Engineer: The target is a VRR-NUC domain-containing protein from unclassified Caudoviricetes.

Target sequence: MNYPSESVIQKQSIQALKTMGYTVYRSNSGNGGNYHIQALPKGFSDCFGYDKSGRYFEIEFKDHRGKPRDVQIENHERLTKDHIIHGLARSPEEAIKIVTHGLIGFGF

Starting nanobody: DVQLVESGGGLVQPGGSLRLSCAASESISGNYVMAWYRQGPGEQRELVAVILPGGITIYADSVKGRFTISRDNAKNMVYLLMSNLRPEDTAVYYCNRIHGKPWGQGTQVTVSS

Analyst: All structures and binding effects here are predictions from computer-built interfaces, not measurements.

Engineer: What does Y32N, in the binder's CDR1, do?

Analyst: Predicted affinity decreases, so the starting design stays as the reference. The binder's Y32 lies against target G54 and R55. Asparagine probably cannot cover that stretch as a broad aromatic ring does, though the candidate's placement is too uncertain to confirm this.

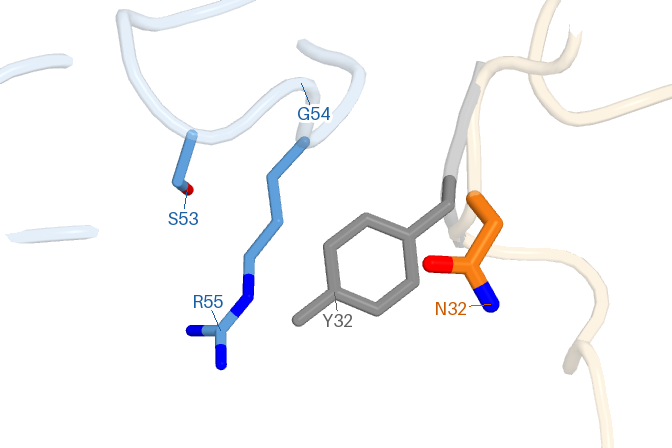
Y32N overlaid on the reference pose near target S53, G54 and R55, with the old side chain gray, the new one orange and target residues blue. Dashes in these pictures mark polar contacts in a single prediction; the description keeps to bonds found in a majority of the models.

Engineer: How about N31T+H99E, in CDR1 and CDR3?

Analyst: The pair is predicted to be harmless but no gain, and is not kept. Binder T31 retains the backbone hydrogen bond with target Y56, while trading asparagine's hydrogen bond to the target H83 backbone for contact with I84. Binder E99 rests against target K52 as histidine does, with no evident reward for the opposite charge.

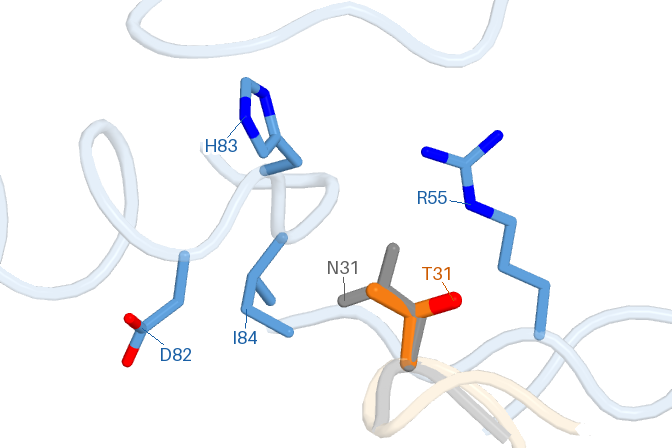
N31T beside target R55, D82, H83 and I84.

Engineer: And V33W+Y59S, in CDR1 and CDR2?

Analyst: The modelled interaction gets weaker. In the reference, binder V33 sits against target Y50 and Y56 and forms a backbone hydrogen bond with G54, while binder Y59 pairs its backbone with target H36. Tryptophan may be too bulky for valine's place, but the new contacts are uncertain and neither swap can be blamed alone.

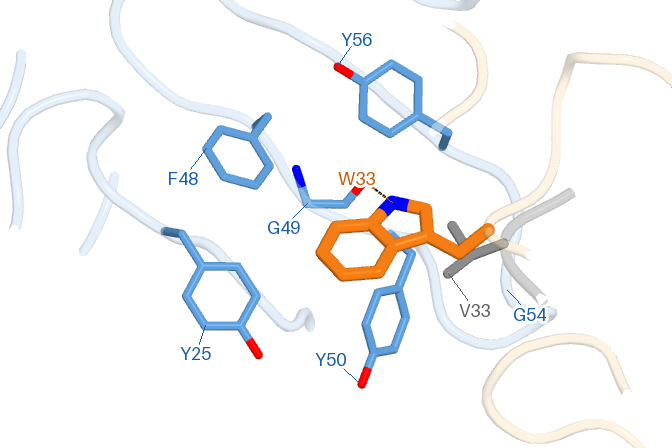
V33W among target Y25, F48, Y50, G54 and Y56.

Engineer: What happens with I98V in CDR3?

Analyst: Predicted affinity is about unchanged, and the reference stands. The binder's I98 touches target Y50 and G54. Valine's contacts cannot be assigned reliably, but the outcome suggests that isoleucine's extra methyl group contributes little.

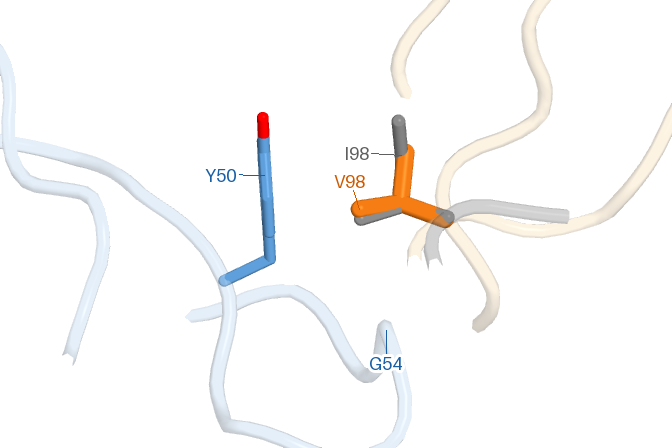
I98V next to target Y50 and G54.

Engineer: How does L52W in CDR2 fare?

Analyst: It is expected to hurt. The binder's L52 nestles against the rings of target F48 and Y56. Tryptophan is also hydrophobic, so its size is a plausible problem, although there is no dependable structure to show crowding.

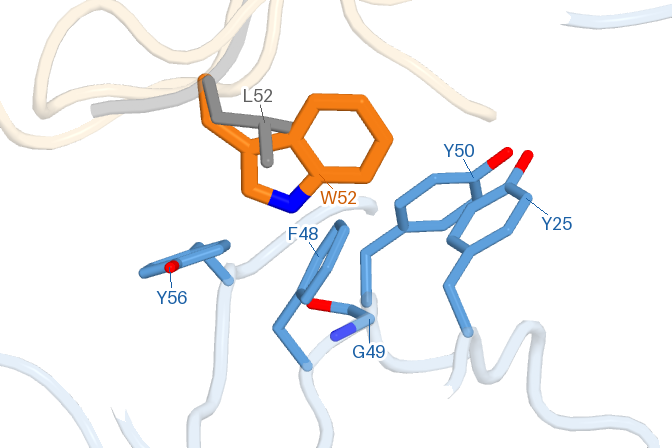
L52W overlaid on the reference pose among target Y25, F48, Y50 and Y56.

Engineer: What about L52D+I98G, changing CDR2 and CDR3 together?

Analyst: That candidate is predicted to diminish binding. It puts a charge where leucine meets target F48 and Y56, and removes the side chain touching target Y50 and G54. Burying aspartate beside aromatic rings is generally costly, but the geometry is unresolved and this result cannot separate the swaps.

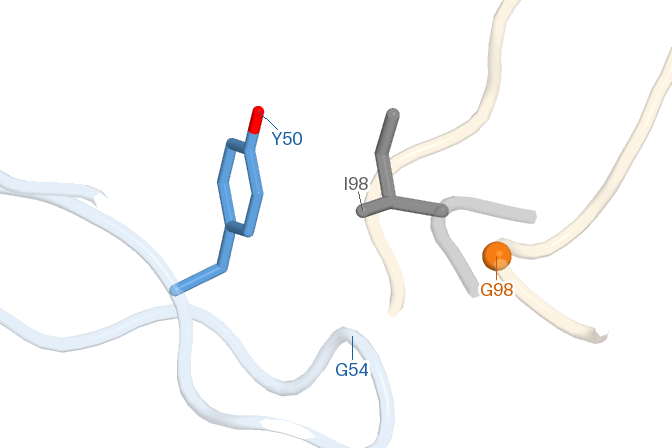
I98G overlaid on the reference pose beside target Y50 and G54.

Engineer: Does H99N in CDR3 make a difference?

Analyst: The modelled interaction stays about as strong, so histidine remains. Asparagine preserves the contact with target K52 and adds a hydrogen bond to its backbone. That bond may simply replace one with water, leaving little net benefit.

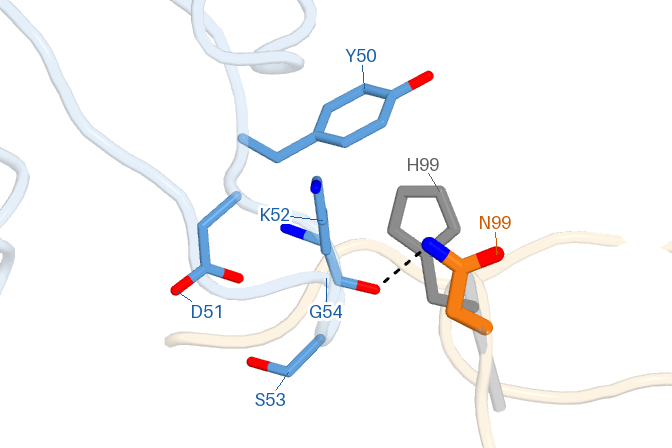
H99N alongside target Y50, D51, K52, S53 and G54.

Engineer: And L52K in CDR2?

Analyst: This swap is predicted to be harmful. Where the lysine settles is unclear, but it replaces a nonpolar contact with target F48 and Y56. That patch probably offers too little compensation for stripping water from a charged group.

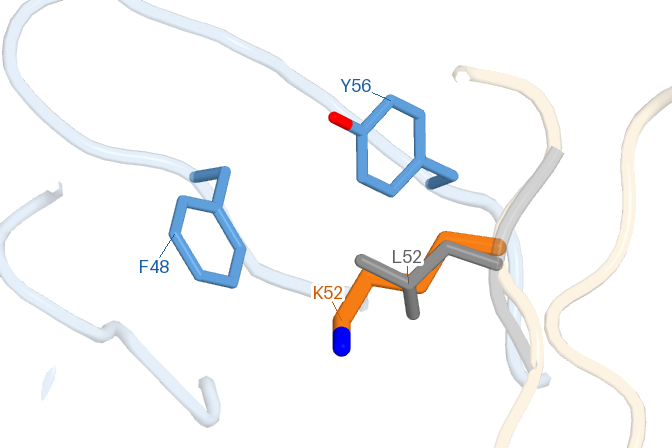
L52K near target F48 and Y56.

Engineer: What does H99D do in CDR3?

Analyst: It is expected to be neutral, and is not carried forward. Histidine lies against target K52, so an acidic replacement could in principle form a salt bridge. Aspartate has no reliable placement, however, and nothing suggests an advantage from the charge.

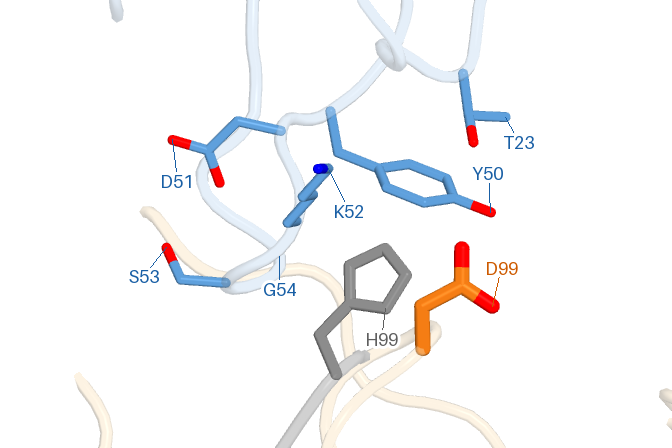
H99D with target T23 and the stretch from Y50 to G54.

Engineer: How does P53N+I98L, in CDR2 and CDR3, compare?

Analyst: Predicted affinity decreases. In the reference, binder P53 leans on target Y56, and binder I98 on target Y50 and G54. Losing proline could loosen CDR2, or leucine's different branching could fit poorly. With the new arrangement uncertain, either or both may be responsible.

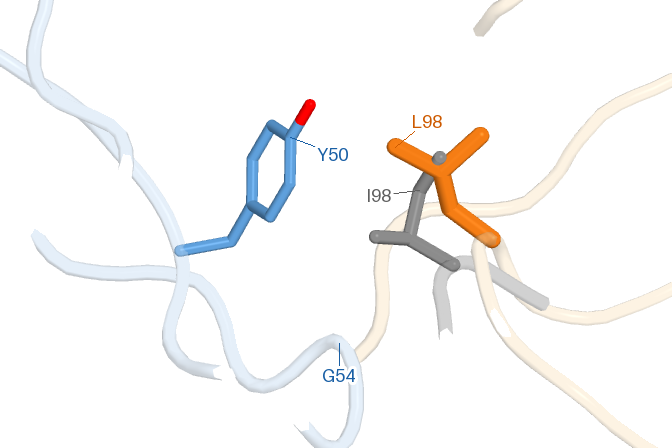
I98L beside target Y50 and G54.

Engineer: What about H99P in CDR3?

Analyst: The modelled interaction gets weaker. Proline replaces the histidine touching target K52, and its own contacts are unsettled. It restricts the backbone and lacks an amide hydrogen, which may not suit the loop as it sits in this reference.

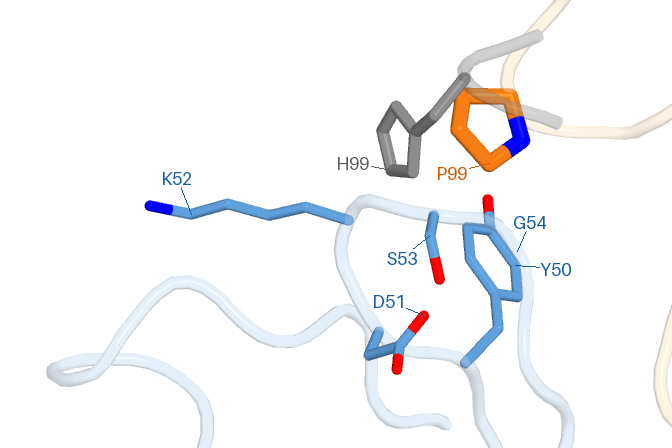
H99P near target Y50, D51, K52, S53 and G54.

Engineer: And L52P in CDR2?

Analyst: It is predicted to boost binding, and this candidate becomes the reference. Proline keeps leucine's contact with target Y56 but gives up F48, which binder I56 and I58 now reach. A compact, nonpolar residue seems to let these neighbours close in on the aromatic patch, which would also fit the setbacks with bulky tryptophan and charged lysine.

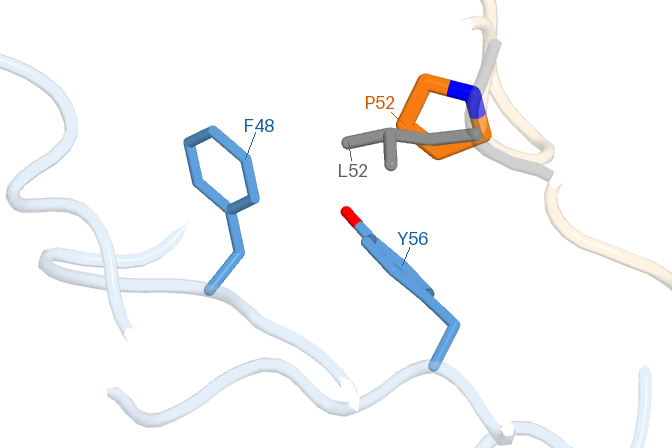
L52P with target F48 and Y56.

Engineer: On that reference, what does G55R in CDR2 do?

Analyst: Predicted affinity hardly moves, so glycine stays. The binder's G55 only grazes target A39, whereas arginine reaches target P41. The added contact may be too peripheral to repay the cost of ordering a long, flexible side chain.

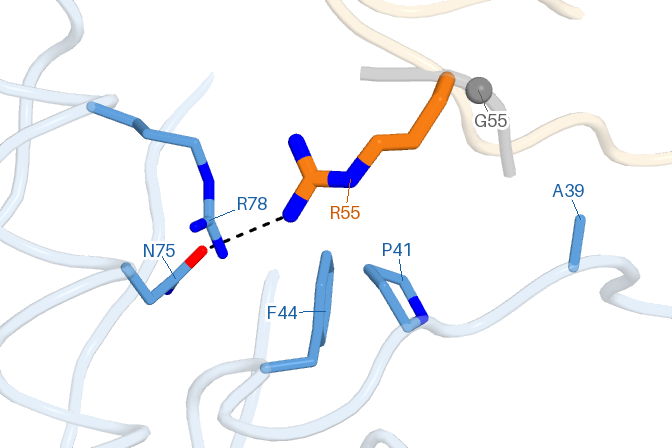
G55R near target A39, P41, F44, N75 and R78.

Engineer: How does I98G in CDR3 fare as a single swap?

Analyst: The modelled interaction gets much stronger, and I98G joins L52P in the reference. Isoleucine presses on target Y50 and G54, while glycine merely brushes those residues, K52 and S53. The gains appear elsewhere: binder Y32 and V33 pick up contact with target G54, and binder V50 with target Y50.

Removing the side chain apparently lets the surfaces settle closer, which the earlier trim to valine would not achieve. This also points to aspartate as the likelier problem in L52D+I98G, although the backgrounds differ.

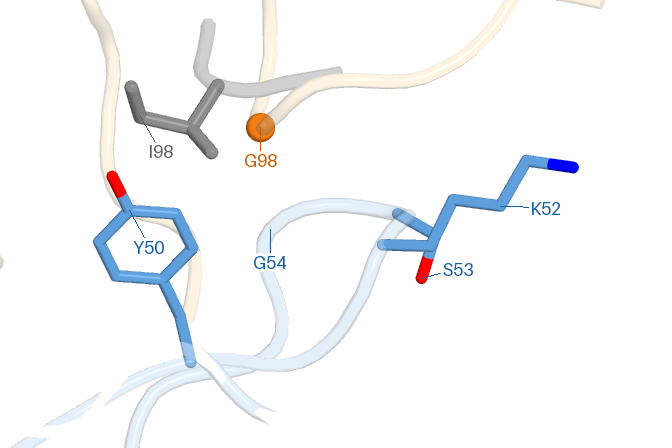
I98G beside target Y50, K52, S53 and G54.

Engineer: What happens with N31T+H99P, in CDR1 and CDR3?

Analyst: Predicted affinity increases, and both swaps enter the reference. Binder T31 keeps the backbone bond with target Y56 and the contact with I84. It loses contact with target R55, and rests against H83 instead of hydrogen bonding to its backbone. Binder P99 trades histidine's backbone bond with target K52 for packing against Y50 and K52, while binder R97 gains a backbone bond with target G54.

Neither swap can take the credit alone. Since H99P is expected to hurt in the starting design, its effect may depend on context, perhaps with the neighbouring G98 giving the loop freedom to accommodate it.

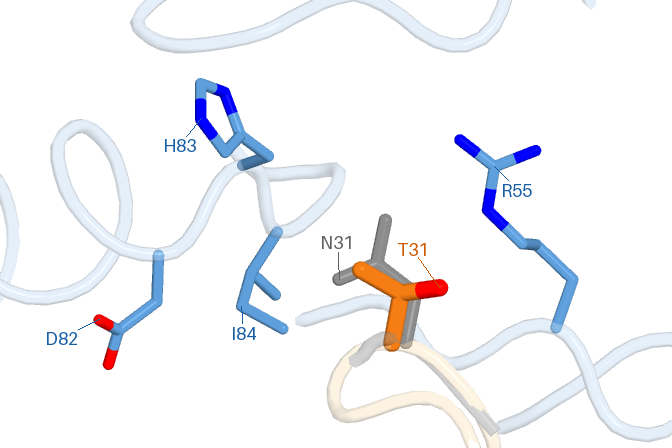
N31T among target R55, D82, H83 and I84.

Engineer: And G98A in CDR3?

Analyst: It is predicted to diminish binding, so glycine is retained. Glycine only skims target K52, S53 and G54. Alanine makes contact with target Y50, but binder V33 loses its packing against target G54, binder V50 loses target Y50, and binder I58 loses target Y25. Even a methyl group appears to wedge the surfaces apart.

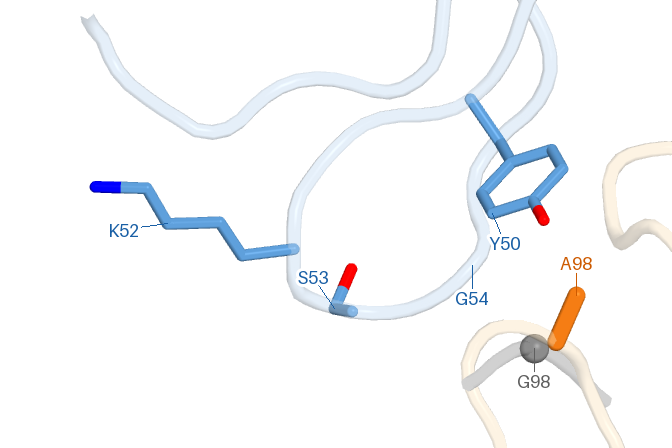
G98A next to target Y50, K52, S53 and G54.

Engineer: What does Y32F do in CDR1?

Analyst: It is predicted to be harmless, with no gain to carry forward. Phenylalanine covers target S53, G54 and R55 just as tyrosine does. Taken with Y32N, this suggests that the ring matters and the hydroxyl is dispensable.

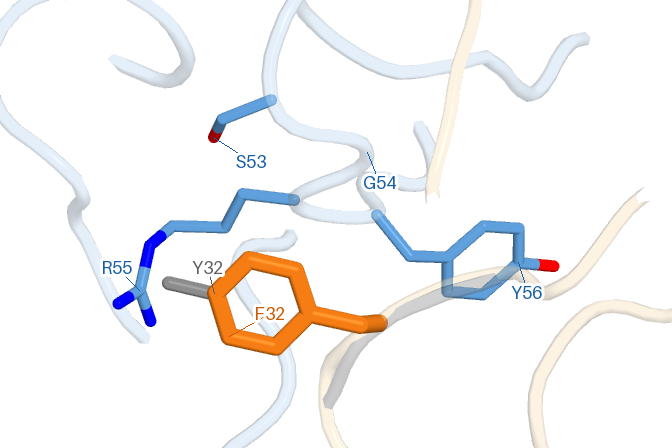
Y32F alongside target S53, G54, R55 and Y56.

Engineer: Which design comes out best overall?

Analyst: The one carrying N31T+L52P+I98G+H99P. Its predicted binding is far stronger than the starting design's, and its interface is modelled with confidence.

Final nanobody: DVQLVESGGGLVQPGGSLRLSCAASESISGTYVMAWYRQGPGEQRELVAVIPPGGITIYADSVKGRFTISRDNAKNMVYLLMSNLRPEDTAVYYCNRGPGKPWGQGTQVTVSS

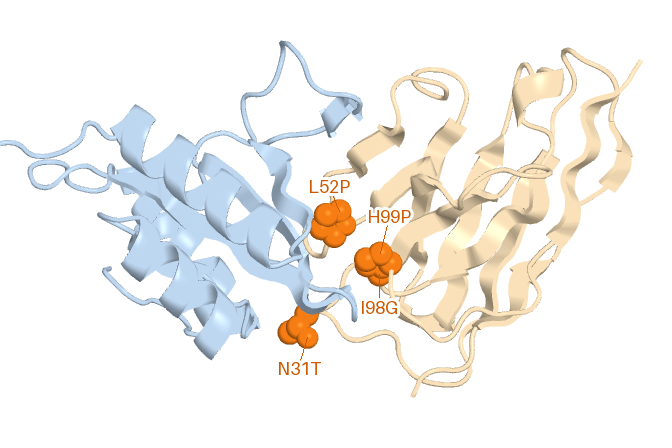
The whole final complex, with the target pale blue, the binder pale orange and side chains that differ from the start as orange spheres.

Engineer: So what does this target want from a binder?

Analyst: The predictions favor close backbone pairing supported by nonpolar side chains. Binder T57, Y59 and D61 form backbone hydrogen bonds with target Q38, H36 and N34. Likewise, binder T31 pairs with target Y56, binder V33 and R97 with target G54, and binder G100 with target K52. Binder V33, V50, P52, P53, I56 and I58 together cover the target's aromatic surface of Y25, Y35, F48, Y50 and Y56.

On the binder, they favor an aromatic ring at 32, a compact proline at 52 and, most strongly, glycine at 98. Threonine at 31 and proline at 99 are favored as a pair once those are in place. They argue against bulk or charge at 52 and any side chain at 98, and show no benefit from acids at 99 or arginine at 55. On this surface, making room for neighbours to pack is predicted to be worth more than adding an isolated contact.